# A nanobody against the strand face of TssE

A lysine on an exposed strand sits in the middle of this site, surrounded by arginines that make the surface strongly positive. The target is TssE from Oceanospirillaceae, a baseplate subunit of the type VI secretion system, and the binder is a 117-residue nanobody, numbered sequentially along its chain. Every structure and effect described here is computed, and none has been confirmed by experiment.

Target sequence: MFEYSLLQRIAMGDEGANQSLDIGADKLKRSVQLHLQNMFNVRQGSVPTSLDYGLPDFNDLDISSGYATAVSEVRKAIKLSLERYEPRLTSVKVRHIWDEDNQLELRYEITARMNIKDKNVRVRFETLMADEKFFRVTS

Starting binder: QVQLVESGGGLVQSGDSLRLSCTASGRIDSSYLMGWYRQAPGKRRELVADIDEFDDTDYADSVKGRFTISRDNTKDTVYLQMNSLKPEDTAVYYCNAYNYDSDEEYWGKGTQVTVSS

A model of the two together, with the target as the first chain:
Amino acid sequence: MFEYSLLQRIAMGDEGANQSLDIGADKLKRSVQLHLQNMFNVRQGSVPTSLDYGLPDFNDLDISSGYATAVSEVRKAIKLSLERYEPRLTSVKVRHIWDEDNQLELRYEITARMNIKDKNVRVRFETLMADEKFFRVTS
Amino acid sequence: QVQLVESGGGLVQSGDSLRLSCTASGRIDSSYLMGWYRQAPGKRRELVADIDEFDDTDYADSVKGRFTISRDNTKDTVYLQMNSLKPEDTAVYYCNAYNYDSDEEYWGKGTQVTVSS
């Protein structure tokens, strides 16, 4: 887990706001995706001004022997993190996706709504928790 | 294709309750997020409540504690119990179904709810 740099903190909200002026929905969605990528890889307690920012430490999860519990615990943490710290997303739903090819990695689909140019549109992201408990976020 | 038919709207007084129903003409399986939206005259359509396949619910802040969404998958029906109604709840209420797998979204025609003071 990495501490935020000043540049990362500045970029977390500014990219979406500064680039919404006739640039388009793709850049706003990309700004959100980048925030999720960063936030999911911050350990709770590492940001002094927001101790619940990021995700809990999952080092003790045993996916091979406690699969259902691990799936549920990670899903809840993702949803709560988004509700607390990503105000551009509303109606957030986090859905576990079983992946036959990668059964020890946890894959989630995130759906939510965003306001883009006066329209409230549905958006989708995927996130994958890999072996090192590192999260990759794509869209 | 899924067709959604809302019912249960009407004219009521402030403080009354109503229960809206939304019945789907097609099968609603675990791939669907179901919800209620509303639109008052001159306003944007807004989320009221939704419910996913795990019965995880979200509500607009203006309705929390007063409204309850639920679903009965054996009847392909979603309900909105609306208690302690206020004049500001006056709107057309729309049922919404979103299919996670196909990324398709369906809307009902809406049912009018009017709350007089």

That lysine is Lys93. At the start, the binder's Leu33 rests against it, and Asp50 and Asp58 form salt bridges with it. The binder's CDR3 loop lies across the target's Arg95, Thr111, Arg113, Arg122 and Arg124. Each round makes its changes to the running best and is compared with it.

## CDR3 and the arginine patch

Round 1. With Y98F/Y100R, the binder is predicted to hold the target much more firmly. In CDR3, Tyr98 packs against the target's Thr111 and Arg122, while Phe98, lacking the hydroxyl, keeps only Arg122. Arg100 also gives up Thr111, but retains Tyr100's packing on target Arg95 and its backbone hydrogen bond to Arg124.

Placing an arginine beside Arg95 brings like charges together, so the gain is surprising. It may come from contacts that appear elsewhere: binder Arg44 hydrogen-bonds to the backbone of target Asp118, Asp50 hydrogen-bonds to Ser91, and Phe54 settles against Arg75. This round cannot divide the credit between the changes, and both carry forward.

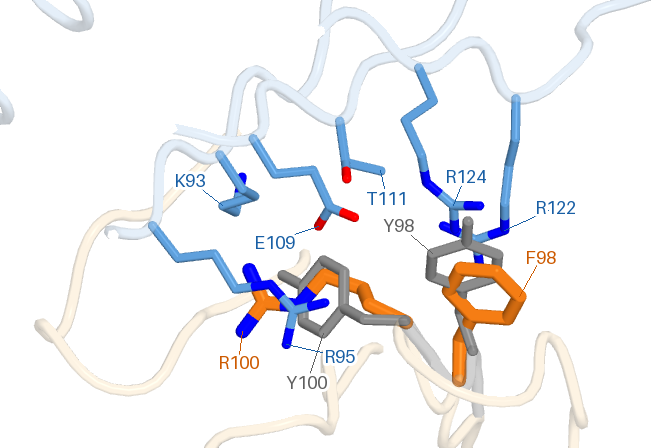
Y98F/Y100R near target Arg95, Thr111, Arg122 and Arg124, with old side chains in gray, new ones in orange and target residues in blue. These views use one predicted model apiece and draw its polar contacts as dashes; some don't hold up in repeat predictions, and the text doesn't count them.

Round 2. E105D pushes predicted binding upward. The CDR3 residue forms a salt bridge with target Arg122 both before and after, so the contacts do not explain the gain. Aspartate is one methylene shorter and may hold the same charge in place with less flexibility. The change joins the running best.

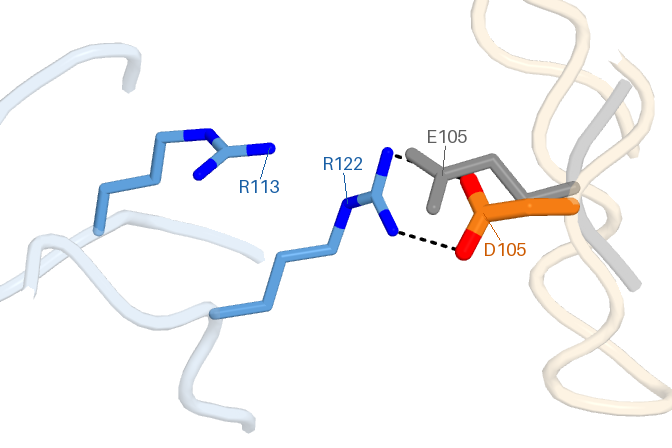
E105D beside target Arg113 and Arg122.

## CDR2 around Ser91, Lys93 and the helix

Round 3. The change is D50Y/D58G, and the computed verdict is strongly destabilizing for binding. In the running best, Asp50 pairs with target Lys93 and hydrogen-bonds to Ser91, while Asp58 lies against Ser91 and bonds to its backbone. The variant has no reliable placement on the target, so its contacts cannot be read. Removing two negative charges from a positive site is a plausible cause, though either change could be responsible. The pair is dropped.

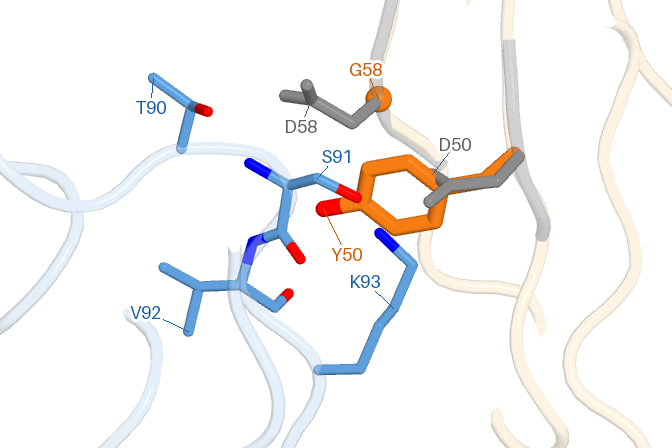
D50Y/D58G laid onto the earlier design's pose, near target Ser91 and Lys93.

Round 4. Under D52E/D56Y, the modelled interaction is heavily disfavoured. Binder Asp52 packs against Lys93, and Asp56 reaches the target's helix, forming a salt bridge with Arg75 and touching Lys79. With the changes, the prediction settles on no convincing arrangement. Tyrosine cannot supply the charge that Arg75 pairs with, and a longer acid may fit poorly beside Lys93, but these effects are not separated. Both aspartates stay.

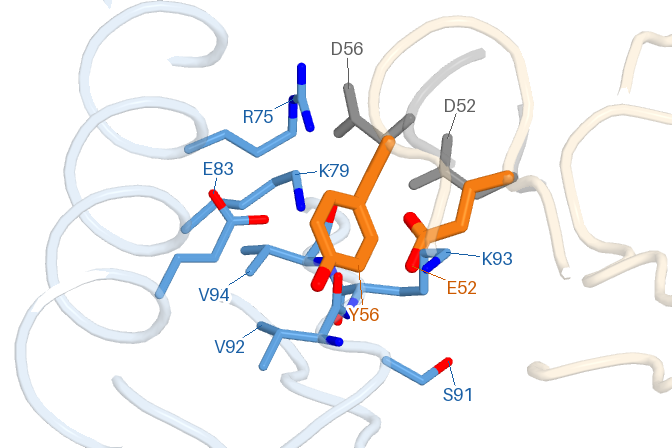
D52E/D56Y laid onto the earlier design's pose, near target Arg75, Lys79 and Lys93.

Round 5. Adding D50Y alone should make binding far weaker. Again the binder finds no dependable position, which shows that this change is enough to reproduce the failure of round 3, without any help from Gly58. A bulky neutral ring cannot replace Asp50's salt bridge to target Lys93, and it probably crowds Ser91 too. Asp50 is kept.

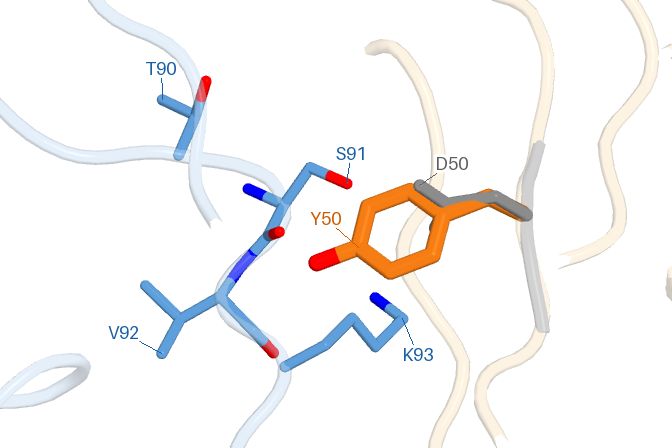
D50Y laid onto the earlier design's pose, near target Ser91 and Lys93.

Round 6. Where F54Y is made, predicted affinity is roughly preserved. Like Phe54, the new CDR2 tyrosine lies against target Arg75. It also touches Arg95 and hydrogen-bonds to the backbone of His96, while binder Leu33 loses a contact with Thr111. The gains and loss may cancel, or the ring against Arg75 may be what matters here. With no clear advantage to the hydroxyl, the running best keeps Phe54.

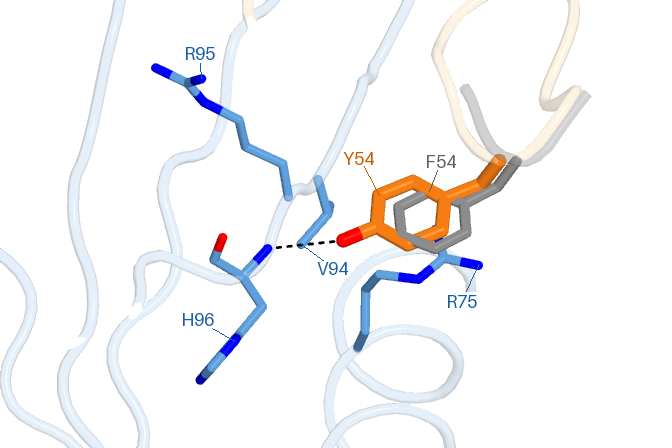
F54Y among target Arg75, Arg95 and His96.

## CDR3 facing Arg95

Round 7. With R100Y, the binder is expected to hold the target much less firmly. The restored tyrosine keeps the packing on target Arg95 and the backbone hydrogen bond to Arg124, regains Thr111, and removes the like-charge pairing. Locally that looks attractive, but binder Leu33 loses Thr111 and framework Tyr37 loses a hydrogen bond to Arg122.

This reversal isolates position 100 and shows that arginine matters in the current background. One reading is that its flexible chain lets the rest of the binder seat better than a rigid ring does. Arg100 stays.

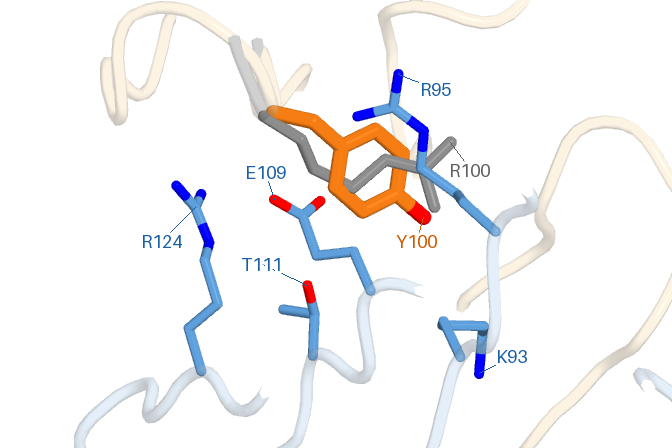
R100Y near target Arg95, Thr111 and Arg124.

Round 8. F98R/R100A pushes predicted binding downward, and the binder adopts a different pose. Phe98's packing on target Arg122 disappears, and Arg98 instead lies against the like-charged Arg95, as Arg100 did. Ala100 trades Arg95 and Arg124 for packing on Arg75 and a backbone-to-backbone hydrogen bond with His96. An arginine next to Arg95 is therefore not sufficient in itself, and its place in the loop seems to matter. Neither change is kept.

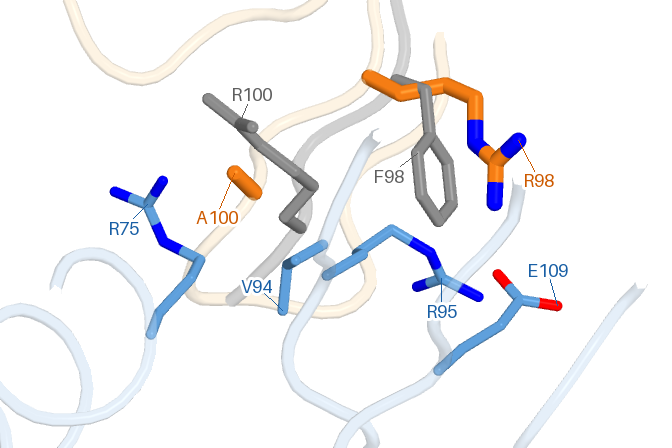
F98R/R100A near target Arg75 and Arg95, with the old binder laid onto the new pose.

## CDR1, CDR2 and their neighbours along the strands

Round 9. For I51W, the computed verdict is destabilizing. Ile51 in CDR2 only grazes target Lys93, whereas Trp51 makes a backbone hydrogen bond with it and the pose shifts. Framework Arg44 gains a contact with target Asn115, and Arg45 with Asn120. However, Leu33 leaves Thr111, Tyr37 loses its bond to Arg122, and Asp56 leaves Lys79. The large ring seems to move the binder into a poorer fit despite the new contacts, and Ile51 is retained.

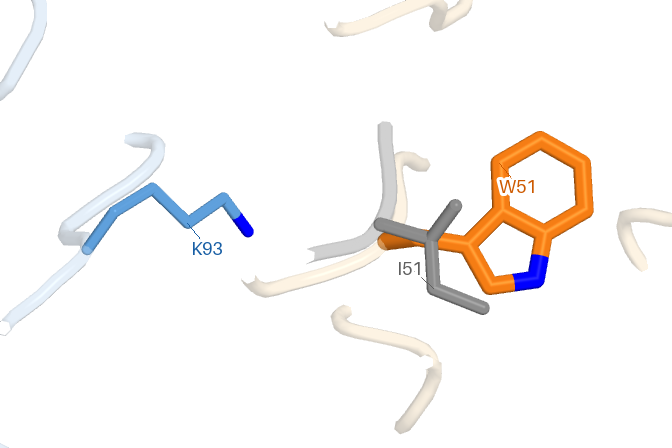
I51W beside target Lys93.

Round 10. Under L33G/D101E, the predicted interaction is sharply disfavoured. Leu33 in CDR1 covers target Lys93 and Thr111, and Asp101 in CDR3 forms a salt bridge with Arg95. The variant yields no trustworthy complex. Glycine removes a nonpolar side chain from the centre of the interface, while glutamate keeps the charge but extends its reach. The missing leucine is the likelier cause, though this pairing cannot establish it. Both changes are discarded.

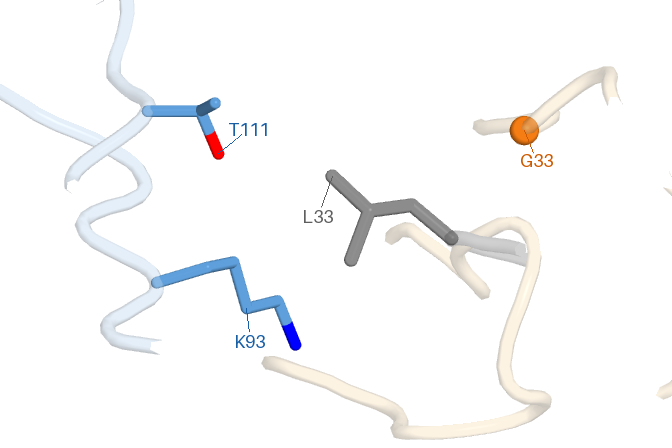
The L33G change beside target Lys93 and Thr111.

Round 11. Adding D50E should make binding weaker. Glu50 keeps the hydrogen bond to target Ser91, but its salt bridge moves from Lys93 to Arg113. Binder Leu47 gains packing on Arg113, while Tyr37 loses its own and Leu33 loses Thr111. Taken with D50Y, this suggests that position 50 needs both a negative charge and a short reach that delivers it to Lys93. The aspartate remains.

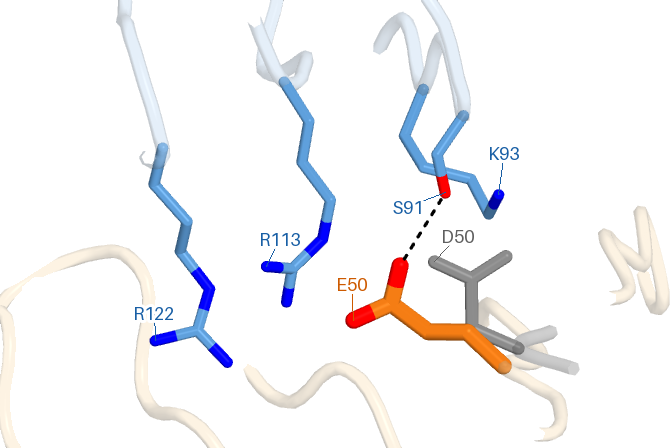
D50E among target Ser91, Lys93 and Arg113.

Round 12. Where L33W is made, modelled affinity falls steeply. Leucine fits against target Lys93 and Thr111, but with tryptophan the binder cannot be placed with any certainty. The indole is probably too large for this central space. Alongside the less conclusive glycine result, this points to a medium-sized nonpolar side chain, and Leu33 stays.

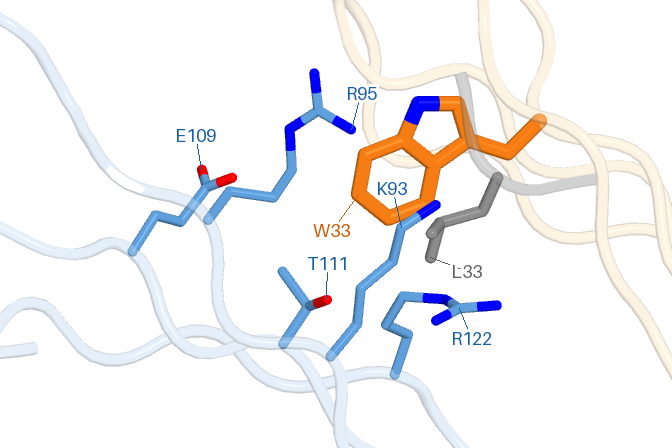
L33W near target Lys93, Arg95 and Thr111.

Round 13. With D58A, the binder is predicted to hold the target more firmly. Ala58 in CDR2 keeps the packing on target Ser91 and gives up Asp58's hydrogen bond to that residue's backbone. The contacts alone do not account for the gain. By this stage Asp58 no longer has its starting salt bridges to Lys79 and Lys93, so it may cost more to strip water from its charge than the hydrogen bond repays. Ala58 enters the running best.

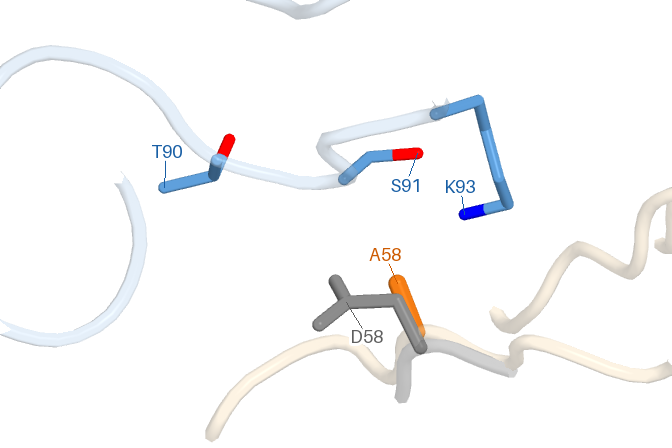
D58A near target Thr90, Ser91 and Lys93.

Round 14. E53Y pushes predicted binding far downward. Glu53 in CDR2 makes only marginal contact with target Arg95, and Tyr53 finds no consistent partner. Nearby, binder Asp50 loses its hydrogen bond to Ser91. The penalty is large for so small a visible difference, and may reflect lost attraction to the positive surface or a disturbed loop. Glu53 is kept.

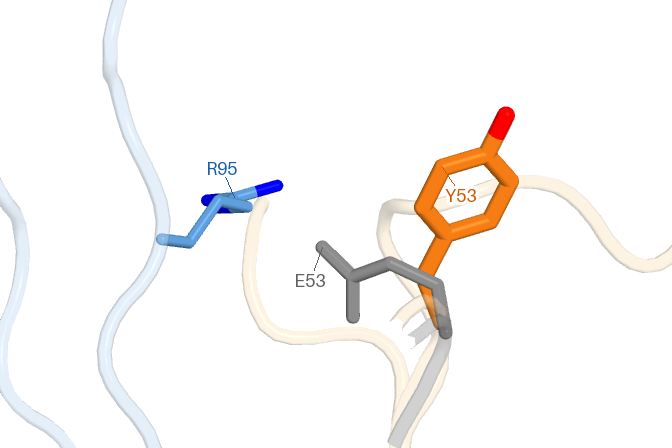
E53Y near target Arg95.

Round 15. For S31W, the computed verdict is severely destabilizing. Ser31 in CDR1 just brushes target Arg95, and the tryptophan variant has no well-defined bound position. A light contact need not mean spare room: the ring may collide with the target or reshape the loop that carries Leu33. The serine stays.

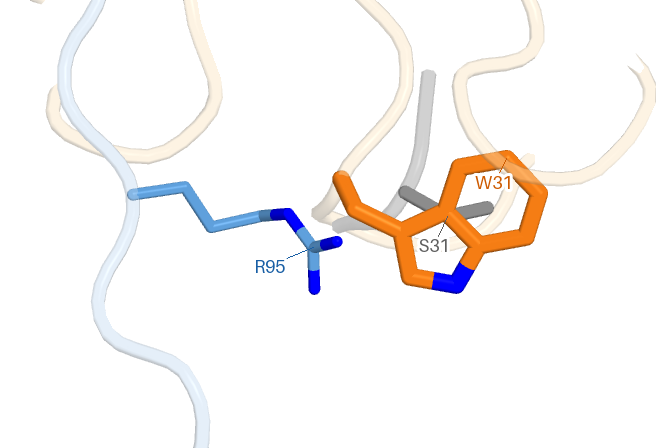
S31W near target Arg95.

Round 16. Under A58P/D105R, the modelled interaction is strongly disfavoured. Binder Ala58 rests on target Ser91 and Asp105 pairs with Arg122, but the variant gives no credible pose in which to follow either contact. Proline may distort the backbone at 58, and arginine at 105 would turn an attraction into a repulsion. Either could suffice, and neither carries forward.

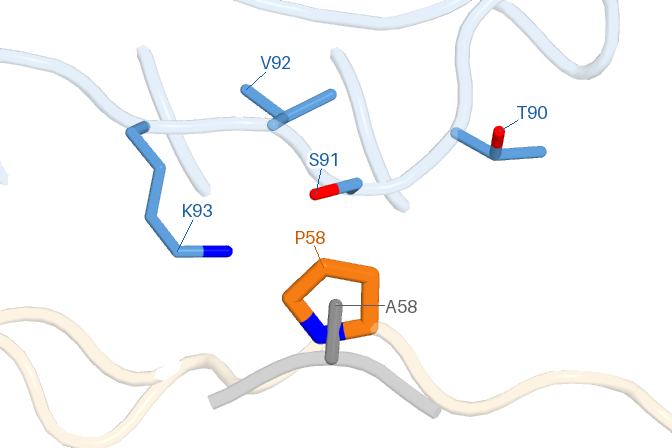
A58P/D105R laid onto the earlier design's pose, showing position 58 near target Ser91 and Lys93.

## The whole interface

The best design is that of round 13, carrying D58A/Y98F/Y100R/E105D. Its predicted binding is far better than the starting binder's, and its interface is modelled with confidence.

Final binder: QVQLVESGGGLVQSGDSLRLSCTASGRIDSSYLMGWYRQAPGKRRELVADIDEFDDTAYADSVKGRFTISRDNTKDTVYLQMNSLKPEDTAVYYCNAFNRDSDEDYWGKGTQVTVSS

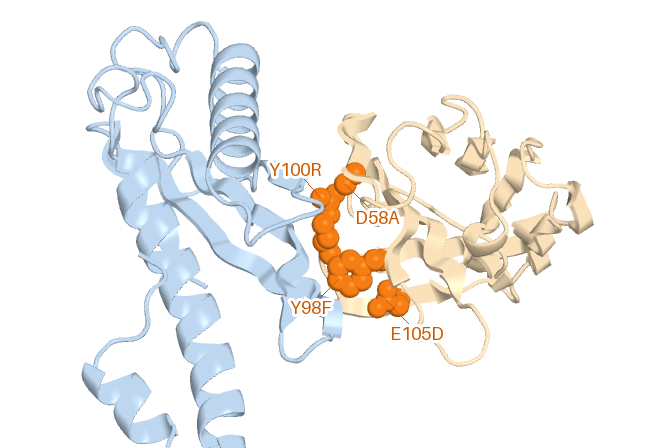
The final complex, with the target in pale blue, the binder in pale orange and side chains that differ from the start as orange spheres.

The predictions favor short acids placed against particular positive residues of the target. The clearest cases are binder Asp50 against Lys93 and Asp105 against Arg122, each preferred to glutamate. Asp56 with Arg75, Asp101 with Arg95 and Asp103 with Arg124 extend the pattern, though none is tested alone.

Between these charges, the modelled interface rests on Leu33 against Lys93, a phenylalanine or tyrosine at 54 against Arg75, Phe98 against Arg122, and Tyr37 hydrogen-bonding to Arg113 and Arg122. Charge matching has its exceptions: position 58 does better with a small neutral alanine on Ser91, and position 100 with arginine than tyrosine, even beside Arg95.

What the predictions chiefly disfavor is added bulk in CDR1 and CDR2, whether tryptophan at 31, 33 or 51 or tyrosine at 50 or 53. They favor a compact, largely acidic binding surface that keeps its seat around Lys93.